The site to be bound on holo-[acyl-carrier-protein] synthase from Campylobacterota poses a mixed chemical problem. Its largely helical surface sets arginines and acidic side chains beside aromatic rings, so an antibody Fv must cover nonpolar surface while finding partners for the polar groups it takes out of water. All structures and binding effects described here are computed, and none is measured in a laboratory.

Target sequence: MVGIDITSIERIDRIFRQYGMDFLEHFLSAQEIKILESKNLNVASMAGFWAAKEACSKALGVGIGKDLSFLDIIISYTPKKAPLITLTQHKLEKFHINNLALSISHDGGFAIAIVIASFV

Starting Fv: VH: EVQLVESGGGLVQPGRSLRLSCTASGFTLSDFIMSWVRQAPGKGLEWVAEINRGDGKTHTEYAESVKGRFTISRDDSKSIVYLQMNSLRTEDTALYYCTRGFNLGNKKKKDDDENDAVWGKGTTVTVSS VL: DIQMTQSPSSVSASVGDRVTITCRASQSVGIFLNWYQQKPGKAPKLLIYASKKLQSGVPSRFSGSGSGTDFTLTISSLQPEDFASYFCQQDNTEHITFGGGTKVEME

Backbone model:
Amino acid sequence: MVGIDITSIERIDRIFRQYGMDFLEHFLSAQEIKILESKNLNVASMAGFWAAKEACSKALGVGIGKDLSFLDIIISYTPKKAPLITLTQHKLEKFHINNLALSISHDGGFAIAIVIASFV
Amino acid sequence: EVQLVESGGGLVQPGRSLRLSCTASGFTLSDFIMSWVRQAPGKGLEWVAEINRGDGKTHTEYAESVKGRFTISRDDSKSIVYLQMNSLRTEDTALYYCTRGFNLGNKKKKDDDENDAVWGKGTTVTVSS
Amino acid sequence: DIQMTQSPSSVSASVGDRVTITCRASQSVGIFLNWYQQKPGKAPKLLIYASKKLQSGVPSRFSGSGSGTDFTLTISSLQPEDFASYFCQQDNTEHITFGGGTKVEME
């Protein structure tokens, strides 16, 4: 199953400038925020994380909401800086996830993410 | 003390123009999103226009009811926000508030009152024959 | 634009009552919903931002909840100074919209 999302960097910038850490804490864990801090709170990276989590929810056939929250979805990076995505253990079991693959790209003022889900 | 003082309202005939000014004091204007919100007599609040922070590229947005007729602008060196209102209609009759949006993105603390939303007292625009 | 439907349009209440006001968005606004109080002849005052965060100086009897499309403002024990109009406002998009308002009046 495949999910895709495209997110305006300018919209994310506006929201972050207005709401600050309340915005980040809405959709990111403390560890994910530390990753962004290591990138100097780069807004393009924020937009990438947002797009990745939205794409993940689409790949699972739901949206962000009652069945899957932003904080159920966990983004990290390999040592070679490739993005990784997974869920909390409870949600991996609920959705019967075998594997999740993620790619993020930025161009022209947008972040785009694709998530590919395989199931057990 | 953070203040917003609006001026430039008055009685005008339909089809005429007015320019509203919002003079800001007690804060750095360029750090904030600034907006105009209006309230017709006995009615609710209607957002009119927004201008982004004064850093980098200027971005403006307008309510559909005023798009093409109204222009928001800012002069950060004078700490003034403007609303140029052209082709005024009777339905534009309202009390016009200048507002400062809250700005939590530049602060590590969320409870700093110096970044809170602020409203002026408004200036009245009456469009009537 | 995102339509904000606020209910009820008015409520009559007595001091000490619990008052609940709801706001529904035509599409998701996440947590980016704010609540304002307006007394006659005065500018609106921000009460709650980001759905549930109290603005500095706002009494703890005010609380907000919700995310997505359905939001609630609650006054746990109405005080005489709380008789006013209340507005929700979304700023998830650059095209800001307000709810139609709820007038809280003395019984």

Binder residues carry the prefix H: (heavy chain) or L: (light chain) and are numbered sequentially along each chain; target residues have no prefix. In the starting model, H:F102, H:L104, L:F32, L:N34, L:A50 and L:D91 surround Y19, while salt bridges join H:E50 to R14 and L:K53 to D22. Each mutant is built on and compared with the reference, the best design so far, which is initially the starting Fv.

## Mutant 1

With L:N34H, the binder is predicted to bind far less tightly. Histidine keeps the hydrogen bond to Y19 and also presses against it, but L:A50 loses Y19, and hydrogen bonds from L:D91 to Q18 and L:N92 to R11 disappear. The larger side chain probably disturbs its neighbors' fit.

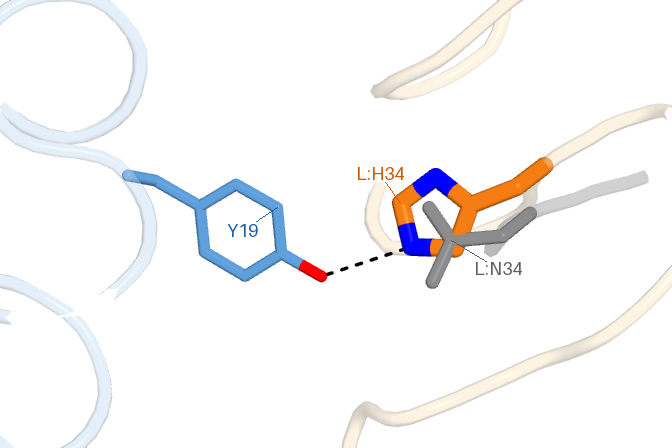
L:N34H beside Y19, with the old side chain gray, the new one orange and the target blue. Here and below, any dashes link polar atoms that lie close in one sampled model; only those that persist from model to model count as bonds in the text.

## Mutant 2

The L:F32Y mutant shows reduced predicted binding. Either ring at this CDR-L1 position lies against I15, Y19 and F23. The added hydroxyl gains no hydrogen bond to the target and may be costly to bury in this nonpolar patch.

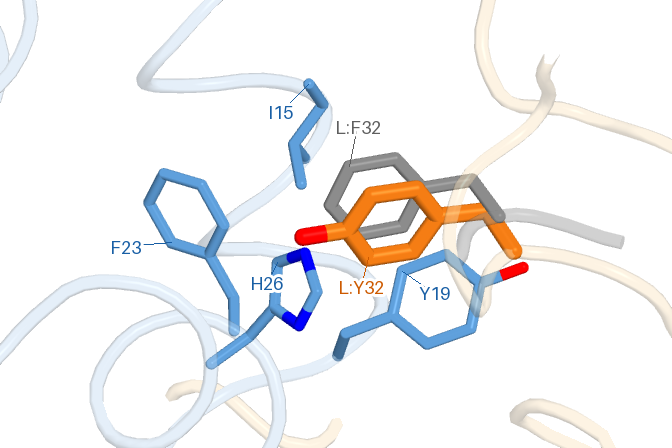
L:F32Y with I15, Y19, F23 and H26.

## Mutant 3

Modelled with the target, H:F102D+H:L104F+L:N92D is seemingly a much weaker binder. In the reference, the two CDR-H3 residues cover Y19 and L:N92 hydrogen-bonds to R11. The mutant cannot be placed reliably, so its contacts are unknown.

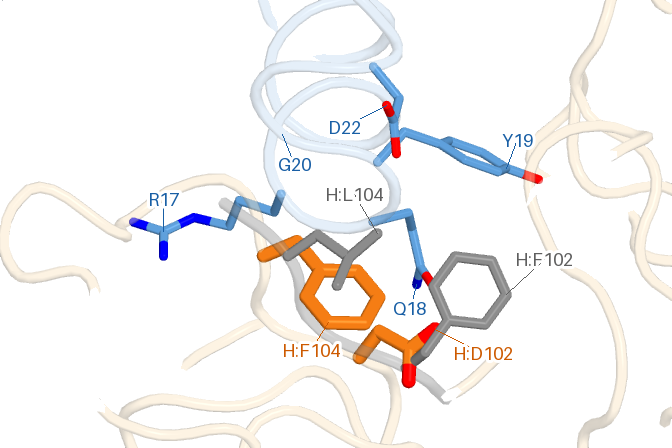
H:F102D+H:L104F near R17, Q18, Y19 and D22.

## Mutant 4

With L:F32R, binding is expected to be far weaker. No dependable binding geometry emerges, but the likely cause is the exchange of a hydrophobic ring for a charged group beside I15, Y19 and F23.

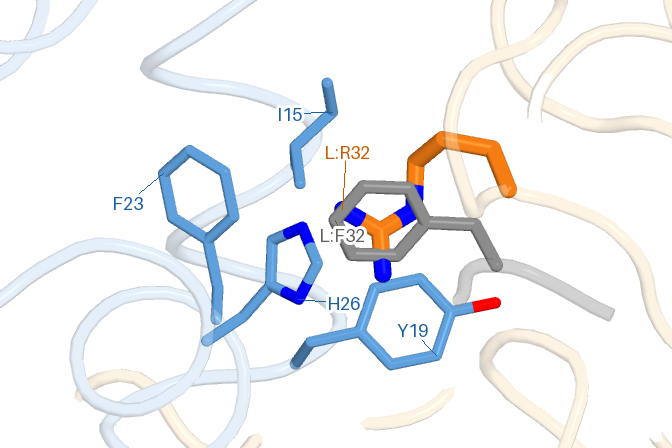
L:F32R with I15, Y19, F23 and H26.

## Mutant 5

The H:R53E+H:N103F+L:F32Y mutant shows sharply reduced predicted binding. H:R53 originally lies against the like-charged R17, and H:N103 only grazes R17 and Q18. Reversing that charge looks reasonable, but the mutant's placement is uncertain, and the effect cannot be separated from those of H:N103F and the already unfavorable L:F32Y.

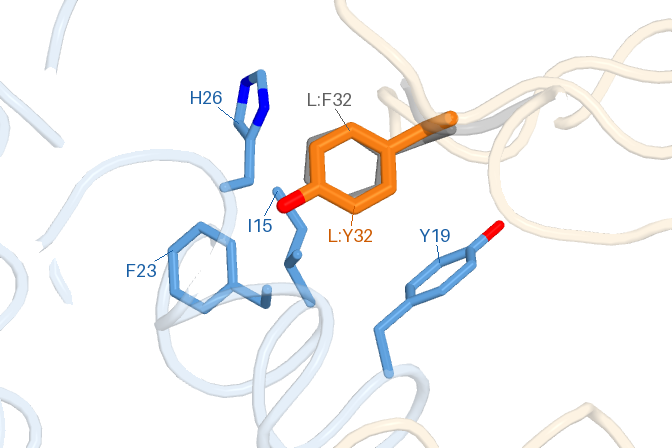
L:F32Y near I15, Y19, F23 and H26, with the mutant laid onto the reference pose.

## Mutant 6

In the modelled complex, H:F102M appears to be a stronger binder. Methionine retains the phenylalanine's contacts with Q18 and Y19, while H:I33 and H:L104 settle against Q18 and H:L104 adds a main-chain hydrogen bond with R17. A flexible nonpolar side chain may let CDR-H3 seat more closely. This mutant becomes the reference.

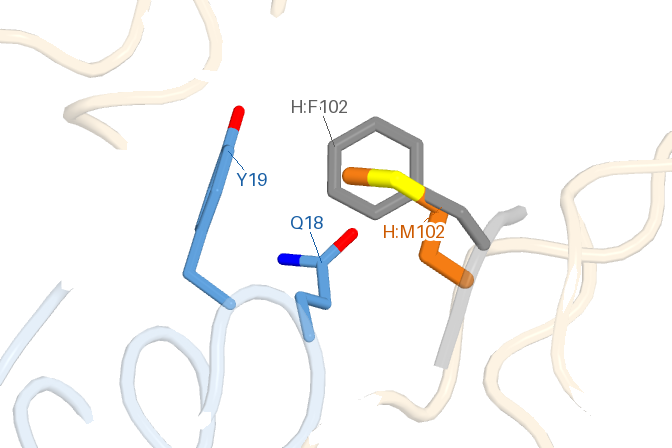
H:F102M beside Q18 and Y19.

## Mutant 7

With H:L104I+L:L33D+L:I96L, the binder is predicted to bind less tightly. H:I104 keeps the main-chain hydrogen bonds but no longer rests against Q18, and L:96 stays marginal to R14. L:D33 makes no lasting target contact, though a charge at this normally buried position could unsettle CDR-L1.

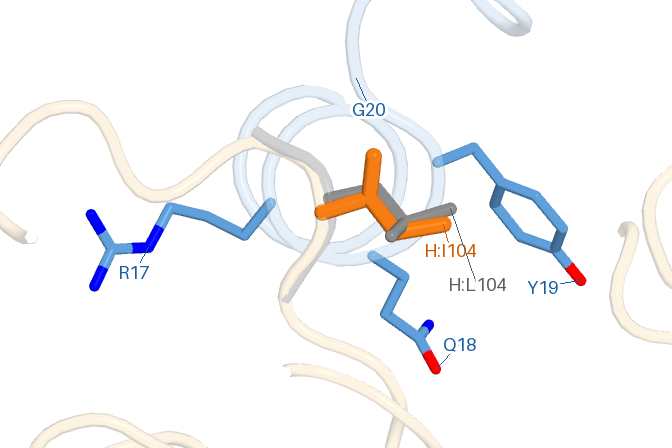
H:L104I with R17, Q18, Y19 and G20.

## Mutant 8

The L:I31H mutant shows greatly reduced computed binding. Histidine preserves the contact with target H26 and adds a hydrogen bond to it, while L:E94 loses touch with R14. These changes do not explain so large a loss.

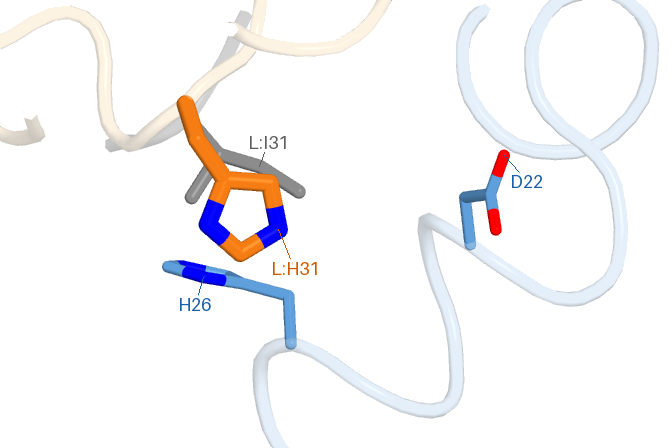
L:I31H near target D22 and H26.

## Mutant 9

Modelled with the target, H:M102E+H:L104Q+L:I31L seems a far weaker binder. Polar groups replace the nonpolar side chains over Q18 and Y19, and the residue touching H26 changes shape. Loss of hydrophobic cover is a plausible cause, but there is no trustworthy pose to check.

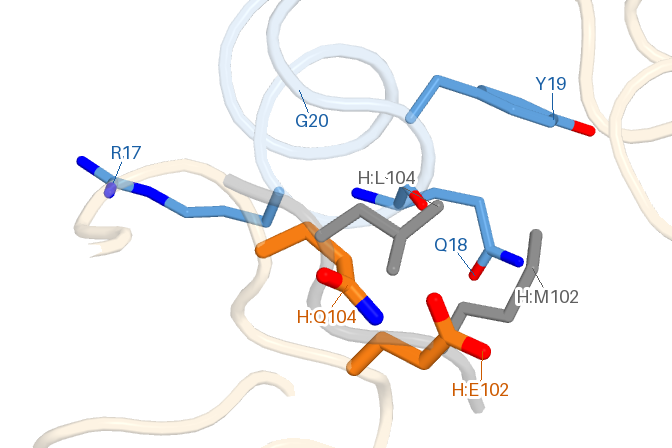
H:M102E+H:L104Q with R17, Q18, Y19 and G20.

## Mutant 10

With H:D55E+L:D91T+L:N92F, the binder is predicted to bind more tightly. In CDR-L3, L:F92 trades a hydrogen bond to R11 for contact with I15 and W50. L:T91 gives up the aspartate's salt bridge to R14, keeps the backbone hydrogen bond there, and hydrogen-bonds to Y19 in place of Q18. Neither residue at H:55 engages the target steadily, while H:K107 now reaches the L41 backbone. Added nonpolar burial may outweigh the lost polar contacts, although no mutation is isolated. All three pass into the new reference.

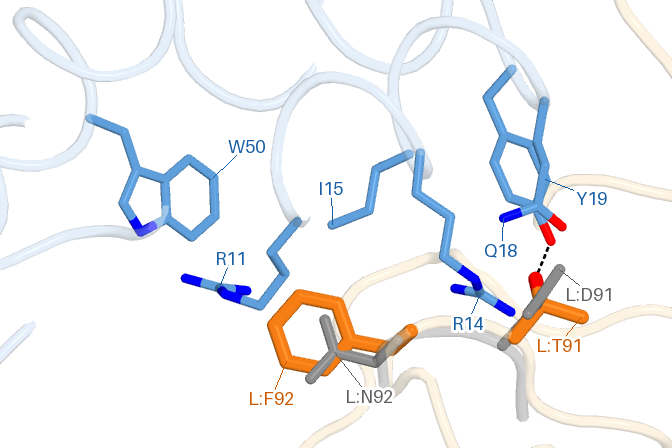
L:D91T+L:N92F among R11, R14, I15, Q18, Y19 and W50.

## Mutant 11

The H:L104S+H:N106G+L:I31L mutant shows much lower predicted binding. Serine loses the leucine's hold on Q18 and Y19, H:106 remains peripheral, and L:L31 only brushes H26. H:K107 also loses its hydrogen bonds to N40 and L41, suggesting that the smaller residues loosen CDR-H3.

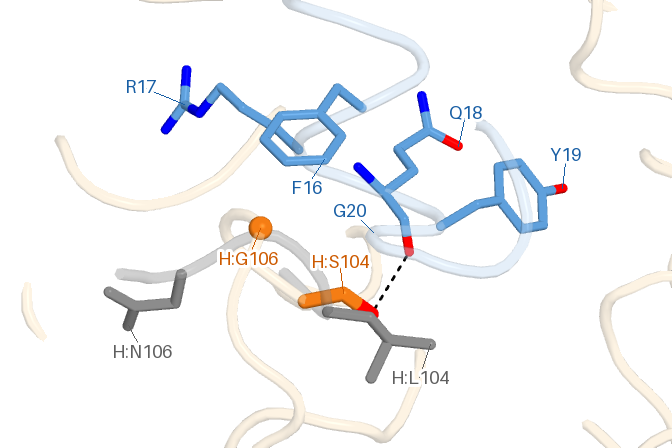
H:L104S+H:N106G along the target from F16 to G20.

## Mutant 12

As modelled, L:A50L+L:T91L+L:I96W is seemingly a much weaker binder. L:L50 extends to H26, but L:L91 loses the hydrogen bonds to R14 and Y19, and L:W96 still scarcely reaches R14. L:F32 parts from Y19 and H26, so the combined bulk may crowd this region.

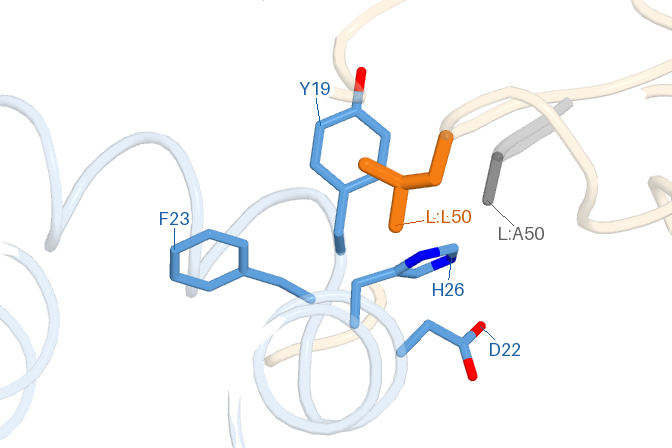
L:A50L with Y19, D22, F23 and H26.

## Mutant 13

With H:R53N+L:G30E+L:I96V, binding is expected to be tighter. In CDR-H2, asparagine gives up a salt bridge with D13 but replaces the like-charge contact with R17 by a hydrogen bond. L:E30 hydrogen-bonds to H26 and lies against H26 and W50, where glycine offers almost nothing. L:V96 remains marginal to R14. Relieved repulsion and wider coverage may both contribute, and the reference now takes on all three mutations.

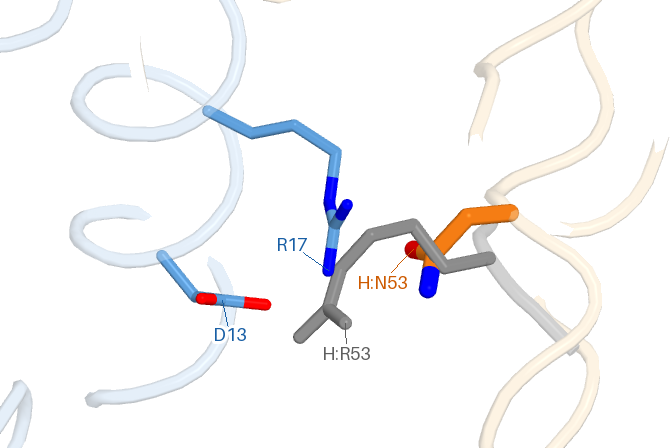
H:R53N with D13 and R17.

## Mutant 14

The H:K107M+L:I31L+L:T91Q mutant shows reduced predicted binding. Methionine still touches L41 but cannot donate the lysine's hydrogen bonds to the N40 and L41 backbone. L:Q91 keeps most of the threonine's bonding but loses the backbone hydrogen bond to Q18, and L:L31 stays against H26. The missing hydrogen bonds are a possible cause.

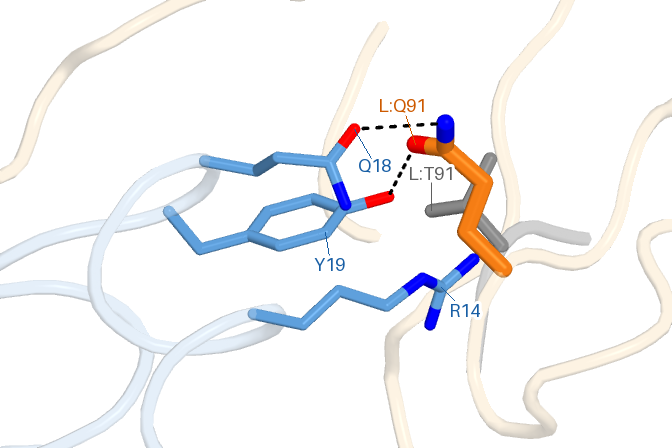
L:T91Q with R14, Q18 and Y19.

## Mutant 15

In the modelled complex, H:N53S+H:M102R+L:E30D appears to be a weaker binder. Serine holds R17 only through a backbone hydrogen bond, arginine abandons the methionine's packing with Q18 and Y19, and the shorter aspartate keeps H26 but misses W50. H:L104 and H:K107 also lose hydrogen bonds, so the cost may be spread across several loops.

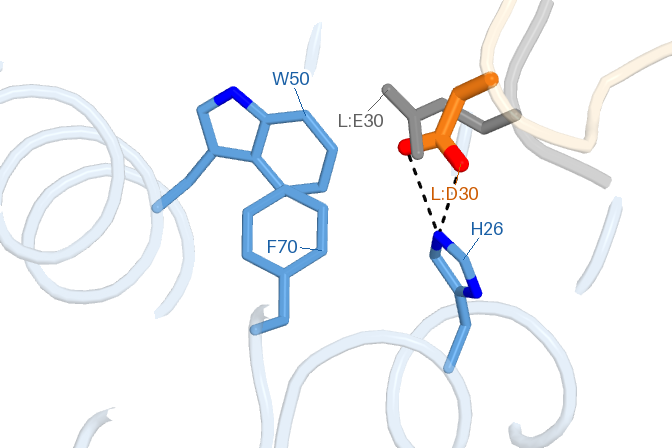
L:E30D near target H26, W50 and F70.

## Mutant 16

With H:N53L+L:I31L+L:F32I, the binder is predicted to bind less tightly. H:L53 lacks the amide that engages R17, leaving a backbone hydrogen bond, and L:L31 maintains contact with H26. L:I32 reaches I15 and Y19 but not F23 or H26, suggesting that it is too small to span the patch. H:K107 again loses its hydrogen bonds.

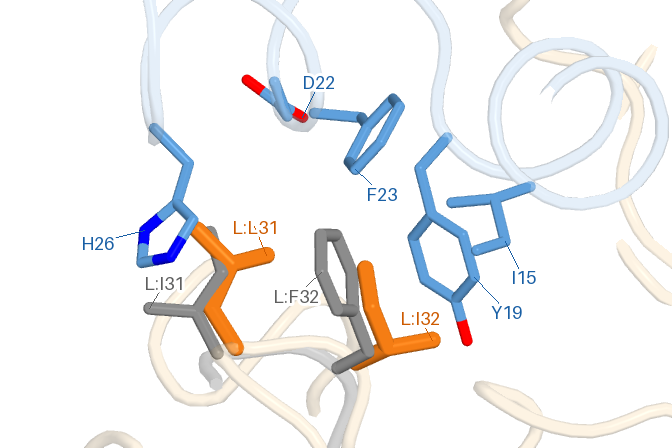
L:I31L+L:F32I with I15, Y19, D22, F23 and H26.

## Mutant 17

The H:I33D mutant shows essentially unchanged predicted binding. Aspartate in CDR-H1 turns a packing contact with R17 into a salt bridge, but H:N53 loses its hold on the same arginine. Gain and loss appear to cancel, and the mutation is not carried forward.

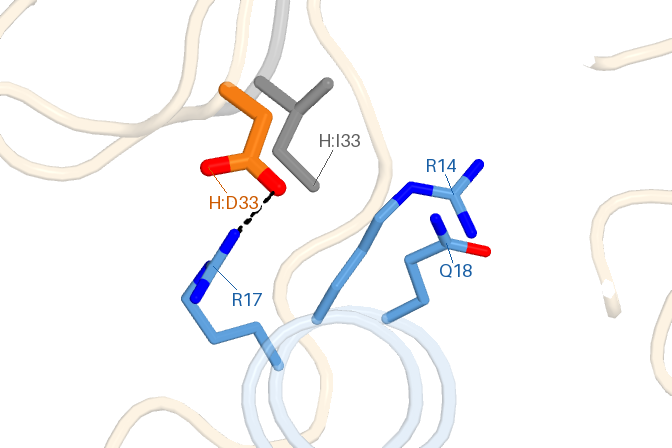
H:I33D with R14, R17 and Q18.

## The design and its site

The best design is mutant 13, which carries H:R53N+H:D55E+H:F102M+L:G30E+L:D91T+L:N92F+L:I96V. It is predicted to bind far better than the starting Fv, and its interface is modelled with confidence.

Final Fv: VH: EVQLVESGGGLVQPGRSLRLSCTASGFTLSDFIMSWVRQAPGKGLEWVAEINNGEGKTHTEYAESVKGRFTISRDDSKSIVYLQMNSLRTEDTALYYCTRGMNLGNKKKKDDDENDAVWGKGTTVTVSS VL: DIQMTQSPSSVSASVGDRVTITCRASQSVEIFLNWYQQKPGKAPKLLIYASKKLQSGVPSRFSGSGSGTDFTLTISSLQPEDFASYFCQQTFTEHVTFGGGTKVEME

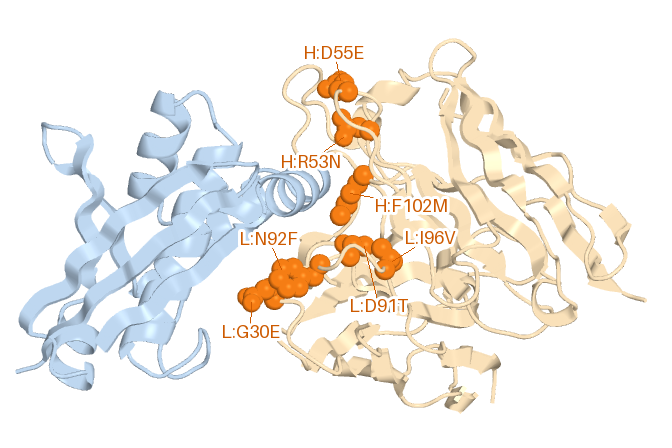
The whole final complex, with the target pale blue, the binder pale orange and side chains that differ from the start as orange spheres.

The predictions favor a close-fitting, mostly nonpolar enclosure around Q18 and Y19. Methionine at H:102 and leucine at H:104 cover these residues, while the CDR-H3 backbone bonds to R17 and Q18. Compact polar side chains, L:N34 and L:T91, supply hydrogen bonds to Y19. Phenylalanine at L:32 spans I15, Y19, F23 and H26, and another at L:92 extends the cover to W50.

Around this core, the models favor polar partners: H:E50 for R14, H:N53 and H:E55 for R17, L:K53 for D22, L:E30 for H26, and H:K107 for the N40 and L41 backbone. Single mutations support the preferences for H:M102, L:I31, L:F32 and L:N34 over the alternatives tried alone; the rest are inferred from combined mutations or modelled contacts.

The predictions argue against charged or polar replacements at H:102, H:104 and L:32, histidine at L:31 or L:34, and added bulk around Y19. A new hydrogen bond or salt bridge is not enough by itself to improve predicted binding, particularly when neighboring contacts are lost in making it.